The target is a HIT family protein from an unclassified Lentzea.

Target sequence: MTSRVTLDSDSYLALTRRACFVCELLAGNPDYPHHVAYRDDVAIVFASRFPSVAGHFLVAPVEHREHAITDFTPDEYAAIQHVVHRAGTALSAVLPVERLYVLSLGSQQANRHVHWHLAPLPPGVPYEEQQIAVFEASRGVLDLPDDEVADLARRVGQLMA

Starting binder sequence: MDVERLIKVFIRKIKNSKEPPLVEIRKQLEKLLKRVESGEGLSDKEMEKLFMLIKIVIEDQNG

This is the structural model for those sequences.
């Protein structure tokens, strides 16, 4: 028999019932002081506050949409993927990138506003720490100086302008 | 990253939040920090709680 030790469901769900992080960021809520690189009528591009790698950025639609495929028309999907590509191109120009990971996850219980992660894997990461392992919370996050994150967001935004 | 530093980074990142779930998470992280600072360390169950709390914070702010 295999068992997993987990936080009980009711306590966990109570801790996940919170405001939409993208909408709060867009509204200027000071509890969401993310560094924004770029924004237009389609999408916002901003640095992670909990980076798995240096240059961990997010792209989200400015409208609250939840499902990566079914909440977009083909033209709308193409428009946001163009922003993802522009942001990834900018990141690849300013950082040493062995492989740029692009993925969209989220859940229906929390973080429902759809977003794409851009995670530039640097050269030299051991193979067993790559791919999904990059994003595991048990491996921690980088504690990057806030001014370095701000500078990177500015440089990415300049290249996207 | 050592456990004490990990807890401190997350407390710092959410310490000014007014959202009730994040306030509660900060309080639980502060309790865990006290145990680590006292030299007692964290049990396996406390480590699992730590990772679930930081996962919730990451998802709240990062997706």
């Amino acid at each position: 028999m295999t068992s997993r030790v987990t936080l009980d469901s009711d306590s966990y769900l109570a801790l996940t019932r919170r405001a939409c992080f993208v909408c709060e960021l867009l509204a200027g809520n000071p509890d969401y002081p993310h560094h924004v690189a770029y924004r237009d009528d389609v999408a916002i591009v901003f640095a992670s506050r909990f980076p798995s790698v240096a240059g961990h950025f997010l792209v989200a639609p400015v409208e609250h949409r939840e499902h990566a495929i079914t909440d977009f028309t083909p033209d709308e999907y193409a428009a946001i993927q163009h922003v993802v590509h522009r942001a990834g191109t900018a990141l690849s120009a300013v950082l040493p990138v062995e492989r740029l990971y692009v993925l969209s996850l989220g859940s229906q219980q929390a973080n429902r506003h759809v977003h794409w992660h851009l995670a530039p894997l640097p050269p030299g990461v051991p193979y067993e720490e790559q791919q999904i392992a990059v994003f595991e919370a048990s491996r921690g996050v980088l504690d990057l100086p806030d001014d370095e994150v701000a500078d990177l967001a500015r440089r990415v935004g300049q290249l996207m302008a | 990253m050592d456990v004490e530093r990990l807890i401190k980074v997350f407390i710092r990142k959410i310490k000014n939040s007014k959202e009730p779930p994040l306030v509660e998470i900060r309080k639980q992280l502060e309790k865990l920090l006290k145990r680590v600072e006292s030299g007692e360390g964290l049990s396996d169950k406390e480590m699992e709680k730590l990772f679930m709390l930081i996962k919730i914070v990451i998802e709240d702010q990062n997706g």

All structures and binding effects described here are computed predictions, and none has been measured.

Assume K13V and F51L are introduced into the starting binder, our first reference. Its Lys13 hydrogen-bonds to the target's Arg49 and packs against Phe50, while its Phe51 rests on the target's Ser138. Is binding predicted to drop? Yes, it is. Both replacements keep their packing partners, but the bonds to Arg49 disappear. Valine's short, nonpolar side chain may be the cause, though the two mutations are not tested apart.

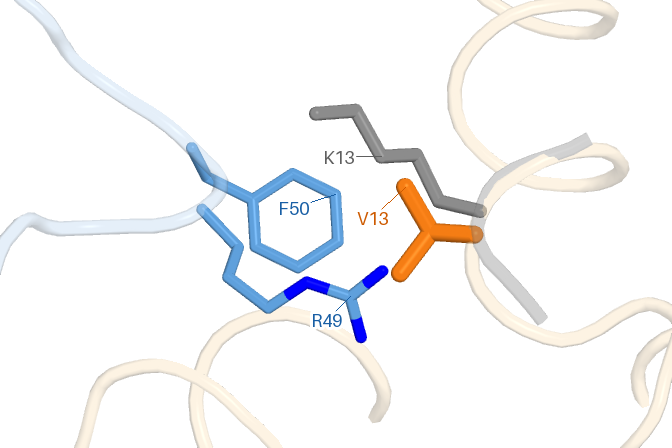
K13V beside the target's Arg49 and Phe50, with the old side chain gray, the new one orange and target residues blue. Here and below, any dashes link polar atoms that lie close in one sampled model; the discussion ignores those that don't recur across predictions.

Do M52H and E59D improve the fit, given that the binder's Met52 lies against the target's Tyr12 and its Glu59 against Asn111? No, predicted binding is about unchanged. Both contacts survive, and the histidine also reaches the target's Leu7. Elsewhere, the binder's second helix loses some packing on the target's Leu15, so gains and losses may cancel.

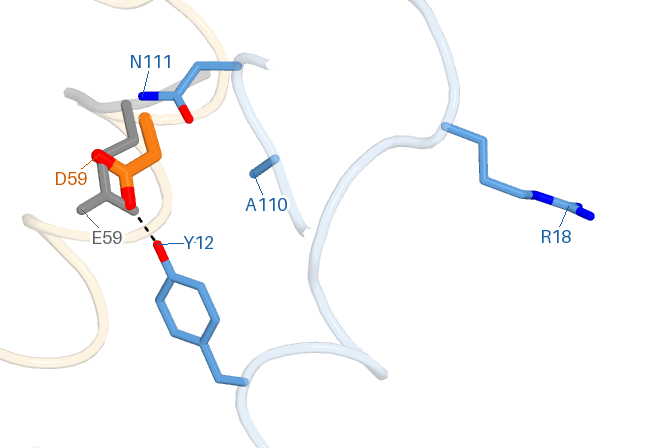
E59D with the target's Tyr12, Arg18, Ala110 and Asn111.

If we introduce E24I and F51S, replacing binder residues that touch the target's Leu15 and Ser138 respectively, does predicted binding go down? No, it holds roughly steady. The isoleucine meets the target's Asp10 instead, and the serine only grazes Ser138. This suggests that a large ring at binder position 51 is dispensable, although new contacts with the target's Asp31 may compensate.

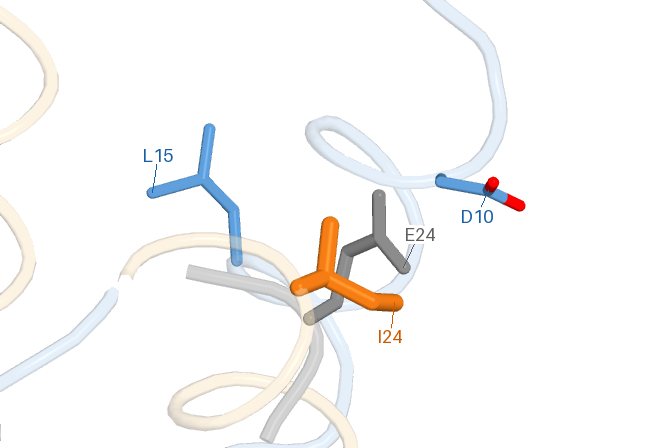
E24I near the target's Asp10 and Leu15.

The binder's Ile56 packs against the target's Tyr12, Leu15 and Thr16, with a backbone hydrogen bond to Arg18. Its terminal Gly63 bonds through the backbone to the target's His117. Is binding predicted to be tighter or looser after I56T and G63N? Looser. The mutant has no reliable pose, so any explanation is tentative: threonine offers less hydrophobic surface, and asparagine may crowd a spot that fits glycine.

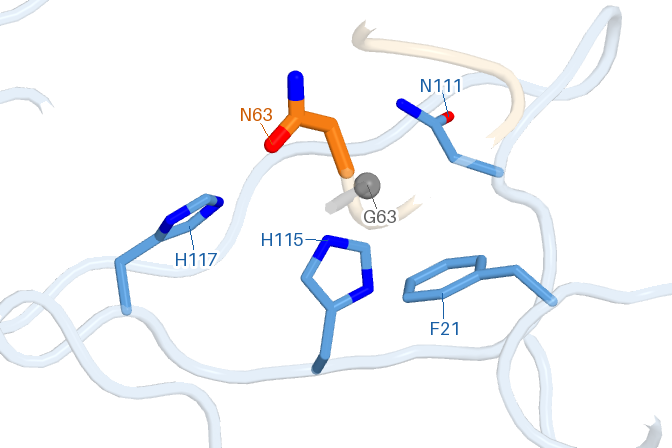
G63N among the target's Phe21, Asn111, His115 and His117.

Do K13E and E59Q help, or are they a liability, where the binder's Lys13 bonds to the target's Arg49 and its Glu59 touches Asn111? Neither, as the prediction is about neutral. The new glutamate keeps a backbone bond to Arg49 and adds a salt bridge, while the glutamine bonds to the target's Tyr12. Binder position 13 apparently tolerates either charge on a flexible, polar side chain.

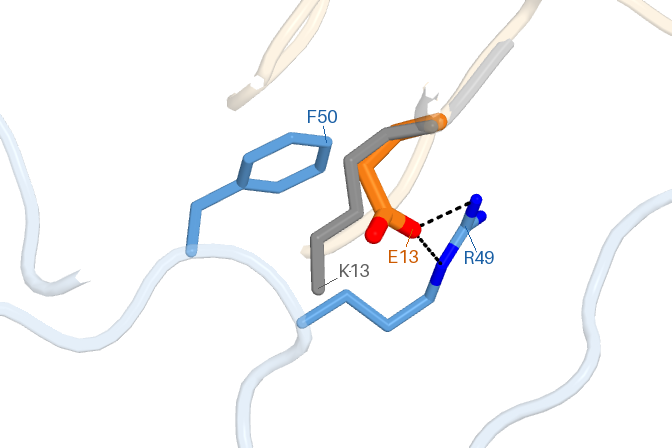
K13E with the target's Arg49 and Phe50.

How do I54E and D60E affect recognition of the target, whose Ala137 touches the binder's Ile54 and whose Arg18 forms a salt bridge with the binder's Asp60? Predicted recognition is essentially the same. Glu54 finds no stable partner, and Glu60 leaves Arg18 for the target's Thr16. Neither original contact seems essential.

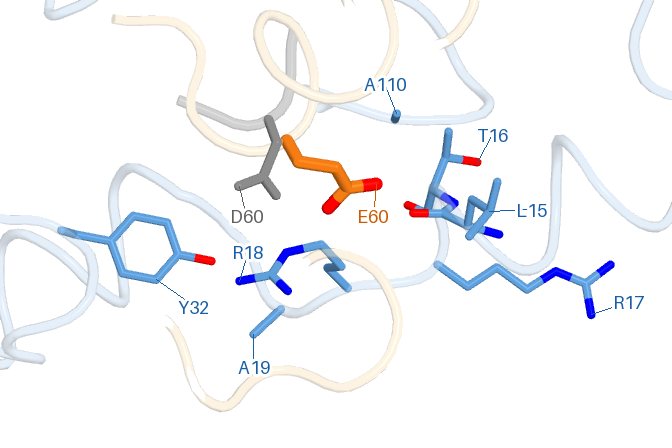
D60E near the target's Thr16 and Arg18.

Suppose L53D and I58E are made. The binder's Leu53 only brushes the target's Leu15, while its Ile58 packs against the target's Phe50 and Ala137. Is binding predicted to drop? Yes, and the mutant cannot be placed with confidence. Putting acids in place of hydrophobic side chains could disrupt this nonpolar contact or the binder's own fold.

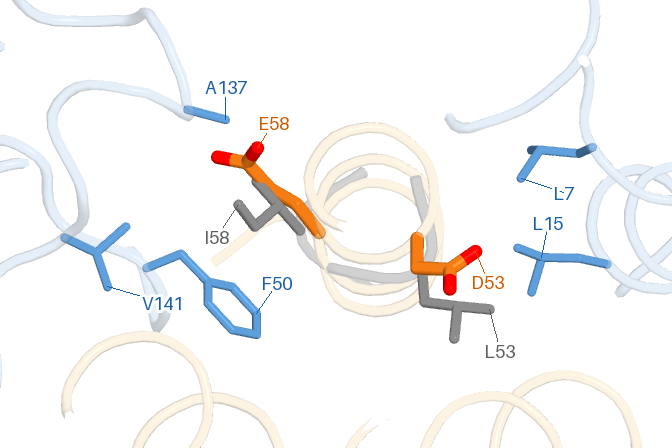
I58E and L53D with the target's Leu15, Phe50, Ala137 and Val141.

Do E59L and N62I improve complementarity, replacing the binder's Glu59, which touches the target's Asn111, and its Asn62, which hydrogen-bonds to the target's Ser48? No, predicted binding worsens. Leu59 makes a backbone bond to Asn111, but Ile62 leaves Ser48 and makes only glancing contact with the target's Leu105 and Phe135. The salt bridge to Arg18 also goes. A plausible reason is that isoleucine's side chain cannot hydrogen-bond in this polar site.

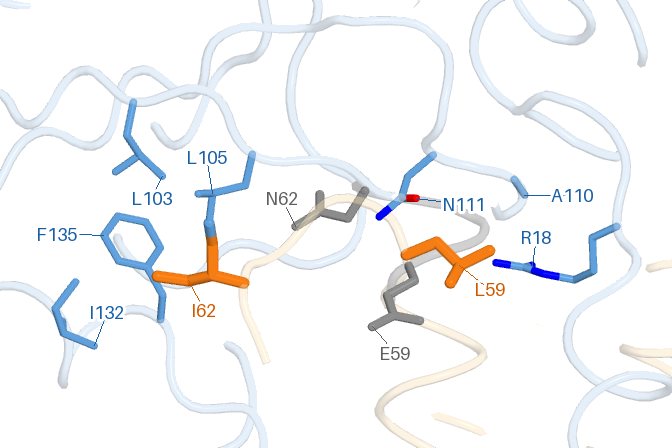
N62I and E59L near the target's Leu105, Asn111 and Phe135, with the old binder overlaid on the new pose.

If we introduce V9R and D60M, where the binder's Val9 touches the target's Asp143 and its Asp60 pairs with Arg18, does predicted binding go down? Yes, it drops. Arg9 gains a salt bridge to Asp143 and a bond to the target's Val141 backbone. Met60 moves to the target's Thr16, and some packing on Leu15 is lost. Since the earlier mutant with D60E gives up Arg18 at no clear cost, losing that pairing is unlikely to be the whole explanation.

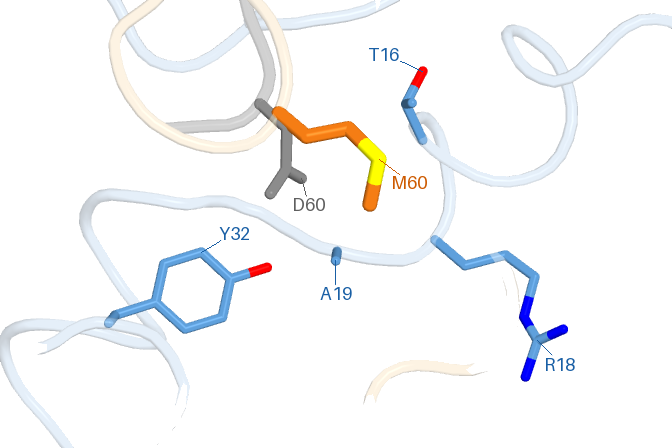
D60M with the target's Thr16, Arg18, Ala19 and Tyr32.

Is tighter or looser binding expected after P21A and K45Y, which replace a binder proline resting on the target's Leu15 and a lysine skimming its Val5? Neither, really. Alanine keeps the Leu15 contact and tyrosine settles against Val5, so the proline ring seems unnecessary and the added packing brings no evident gain.

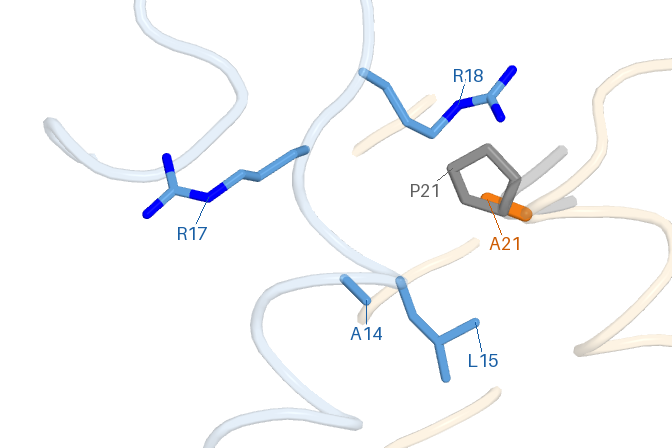
P21A beside the target's Leu15 and Arg18.

Are K13W and E59N a help or a liability, replacing the binder's Lys13 at the target's Arg49 and Phe50 and its Glu59 at Asn111? They are a predicted liability. With no trustworthy pose, the reason is uncertain, but a rigid tryptophan may fit poorly where slender lysine and glutamate are accepted.

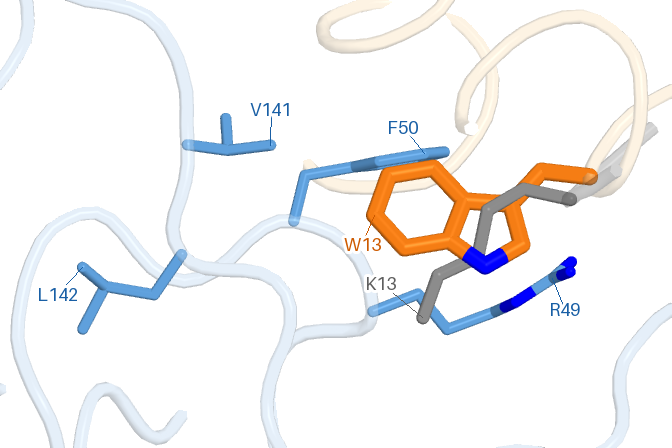
K13W with the target's Arg49, Phe50, Val141 and Leu142.

What do S17N and N62D do to recognition, when the binder's Ser17 hardly reaches the target's Asp31 and its Asn62 bonds to Ser48? Predicted recognition improves, and this mutant becomes the reference. Asn17 now packs against Asp31. Asp62 keeps Ser48, adds hydrogen bonds to the target's His34 and Arg49 backbone, and touches Phe50. A compact carboxylate seems well suited to this cluster of hydrogen-bond donors, though S17N may share the credit.

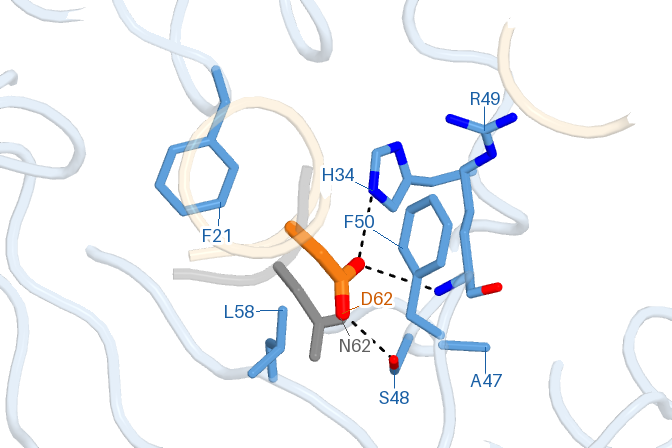
N62D among the target's His34, Ser48, Arg49 and Phe50.

Assume K13Q and E59D are added. The reference's Lys13 still engages the target's Arg49 and Phe50, while its Glu59 now only grazes Tyr12 and Asn111. Is binding predicted to drop? No, it is predicted to rise, and both mutations are carried into a new reference. Gln13 keeps the lysine's contacts, Asp59 packs against Asn111, and the binder's first helix gains contacts with the target's Gly140, Val141 and Asp143. Glutamine may help by preserving the hydrogen bonds without placing a positive charge beside arginine. E59D also appears in an earlier neutral mutant, so its share is unclear.

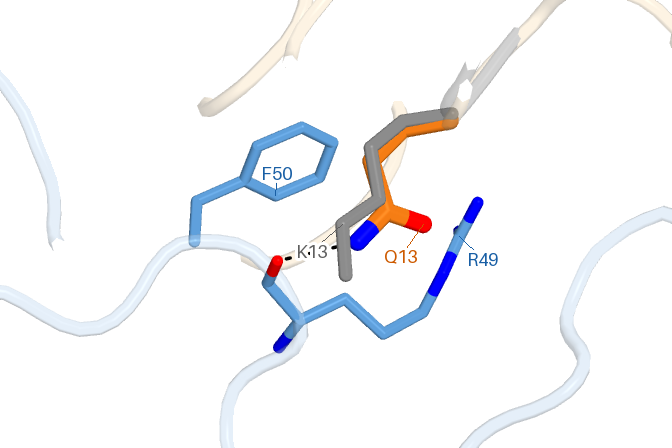
K13Q with the target's Arg49 and Phe50.

Do L6F and V9R improve the fit of the binder's first helix, where Leu6 touches the target's Gly140 and Val9 its Asp143? No, predicted binding worsens sharply. Phe6 stays on Gly140, and Arg9 forms a salt bridge and bonds to the target's backbone, but the binder's Met1 loses its hold on target residues 141 to 143. The bulkier side chains may prevent close seating. Both mutants containing V9R fare badly despite the salt bridge.

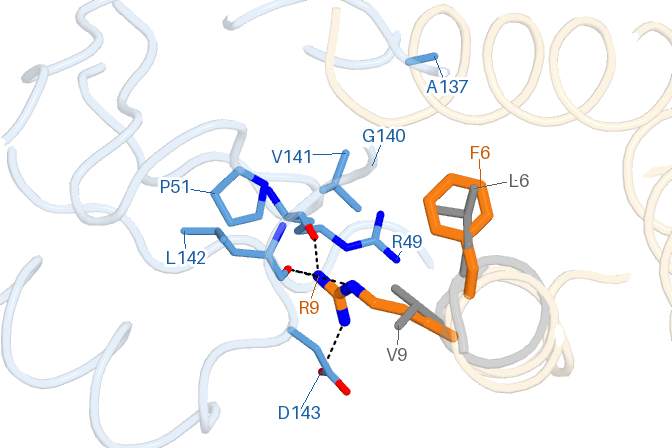
V9R and L6F near the target's Arg49, Gly140, Leu142 and Asp143.

The binder's Asp62 bonds to the target's His34, Ser48 and Arg49, and its Gly63 backbone now bonds to Asn111 and His115. If we introduce D62Y and G63A, does predicted binding go down? Yes, steeply, and the pose shifts. Ala63 keeps the backbone bonds and adds one to the target's Gly106, but Tyr62 abandons the aspartate's network for the target's Phe135. The ring is probably too large for the original site.

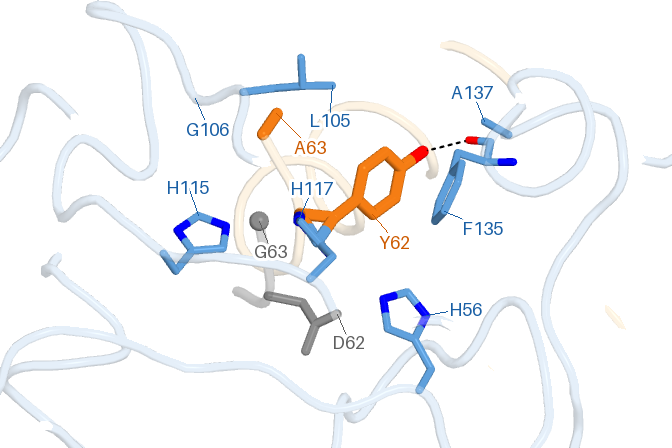
D62Y and G63A near the target's Gly106, His115 and Phe135, with the old binder overlaid on the new pose.

The binder's Phe51 touches the target's Ser138, and its Gln61 packs against Tyr32 and Phe50 while bonding to His34 and Arg49. Tighter or looser predicted binding after F51H and Q61W? Much looser. His51 stays on Ser138. Trp61 packs widely but loses the hydrogen bond to Arg49, and the binder's first helix sheds some contacts. Since serine is tolerated at position 51, the bulky tryptophan is the likelier cause.

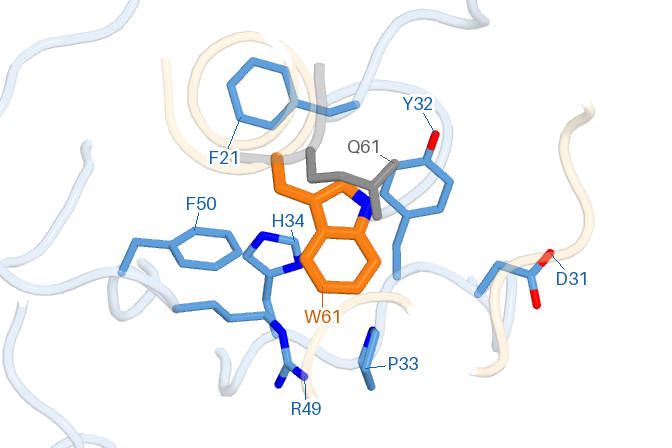
Q61W among the target's Tyr32, His34, Arg49 and Phe50.

Do F10Y and P21K help or hinder, where the binder's Phe10 lies against the target's Phe50 and Val141, and its Pro21 against Leu15 and Thr16? They are predicted to hinder. Tyr10 keeps both partners, but Lys21 retains only Thr16, and the binder's Met1 loses contacts. The added hydroxyl may suit the nonpolar patch poorly, or the lysine may be unwelcome near the target's Arg17 and Arg18.

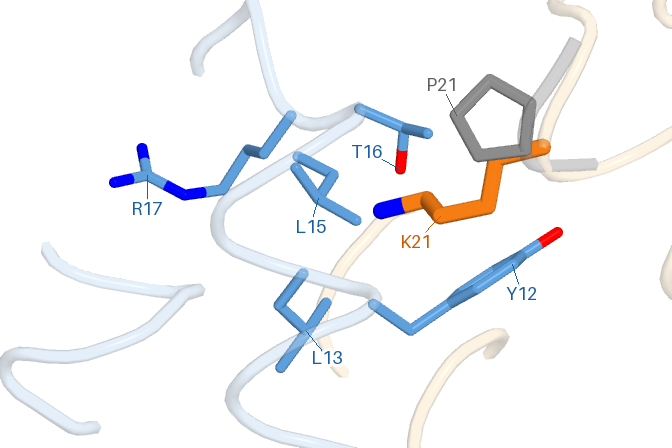
P21K with the target's Leu15, Thr16 and Arg17.

How do E19D and P21M affect recognition? The binder's Glu19 touches the target's Arg17 and sits near the like-charged Asp31, while its Pro21 rests on Leu15 and Thr16. Predicted recognition improves, making this mutant the reference. Asp19 forms a salt bridge with the target's Arg18, and Met21 packs against Leu15 and Arg18. Trading repulsion for attraction and adding a flexible hydrophobic side chain could both contribute.

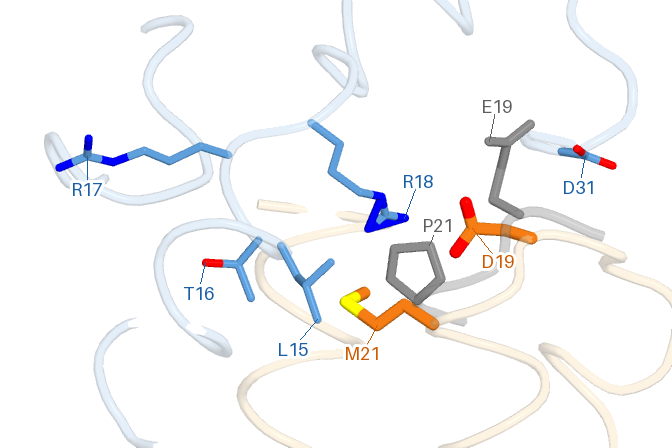
P21M and E19D with the target's Leu15, Arg17, Arg18 and Asp31.

This mutant is the best design overall. It carries K13Q, S17N, E19D, P21M, E59D and N62D, has a confidently modelled interface, and is predicted to bind far better than the starting binder.

Final binder sequence: MDVERLIKVFIRQIKNNKDPMLVEIRKQLEKLLKRVESGEGLSDKEMEKLFMLIKIVIDDQDG

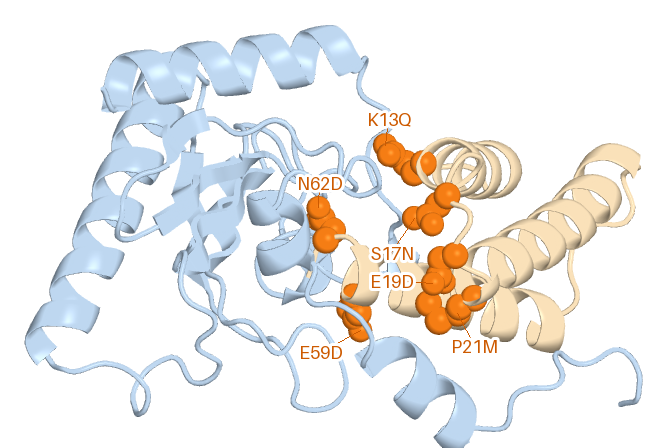
The whole final complex, with the target pale blue, the binder pale orange and side chains that differ from the start shown as orange spheres.

For this target, the predictions favor a compact, polar binder tail: Asp59 at the target's Asn111, Gln61 and Asp62 bonding around His34, Ser48 and Arg49, and glycine at the end. They also favor glutamine at binder position 13 beside Arg49, and an acid at 19 with methionine at 21 around the target's Arg18 and Leu15.

Hydrophobic support comes from the binder's Phe10, Val57 and Ile58 on the target's Phe50, and its Ile56 on Tyr12. The binder's Arg5 and Arg12 pair with the target's Asp143, with a small valine between them at position 9. Binder positions 24, 45, 51, 52 and 54 look more forgiving.

The predictions disfavor large rings at binder positions 13, 61 and 62, nonpolar replacements at 13 and 62, arginine at 9, acids at 53 and 58, and a side chain at 63. Because every mutation is tested with a partner, these preferences for single positions remain inferences.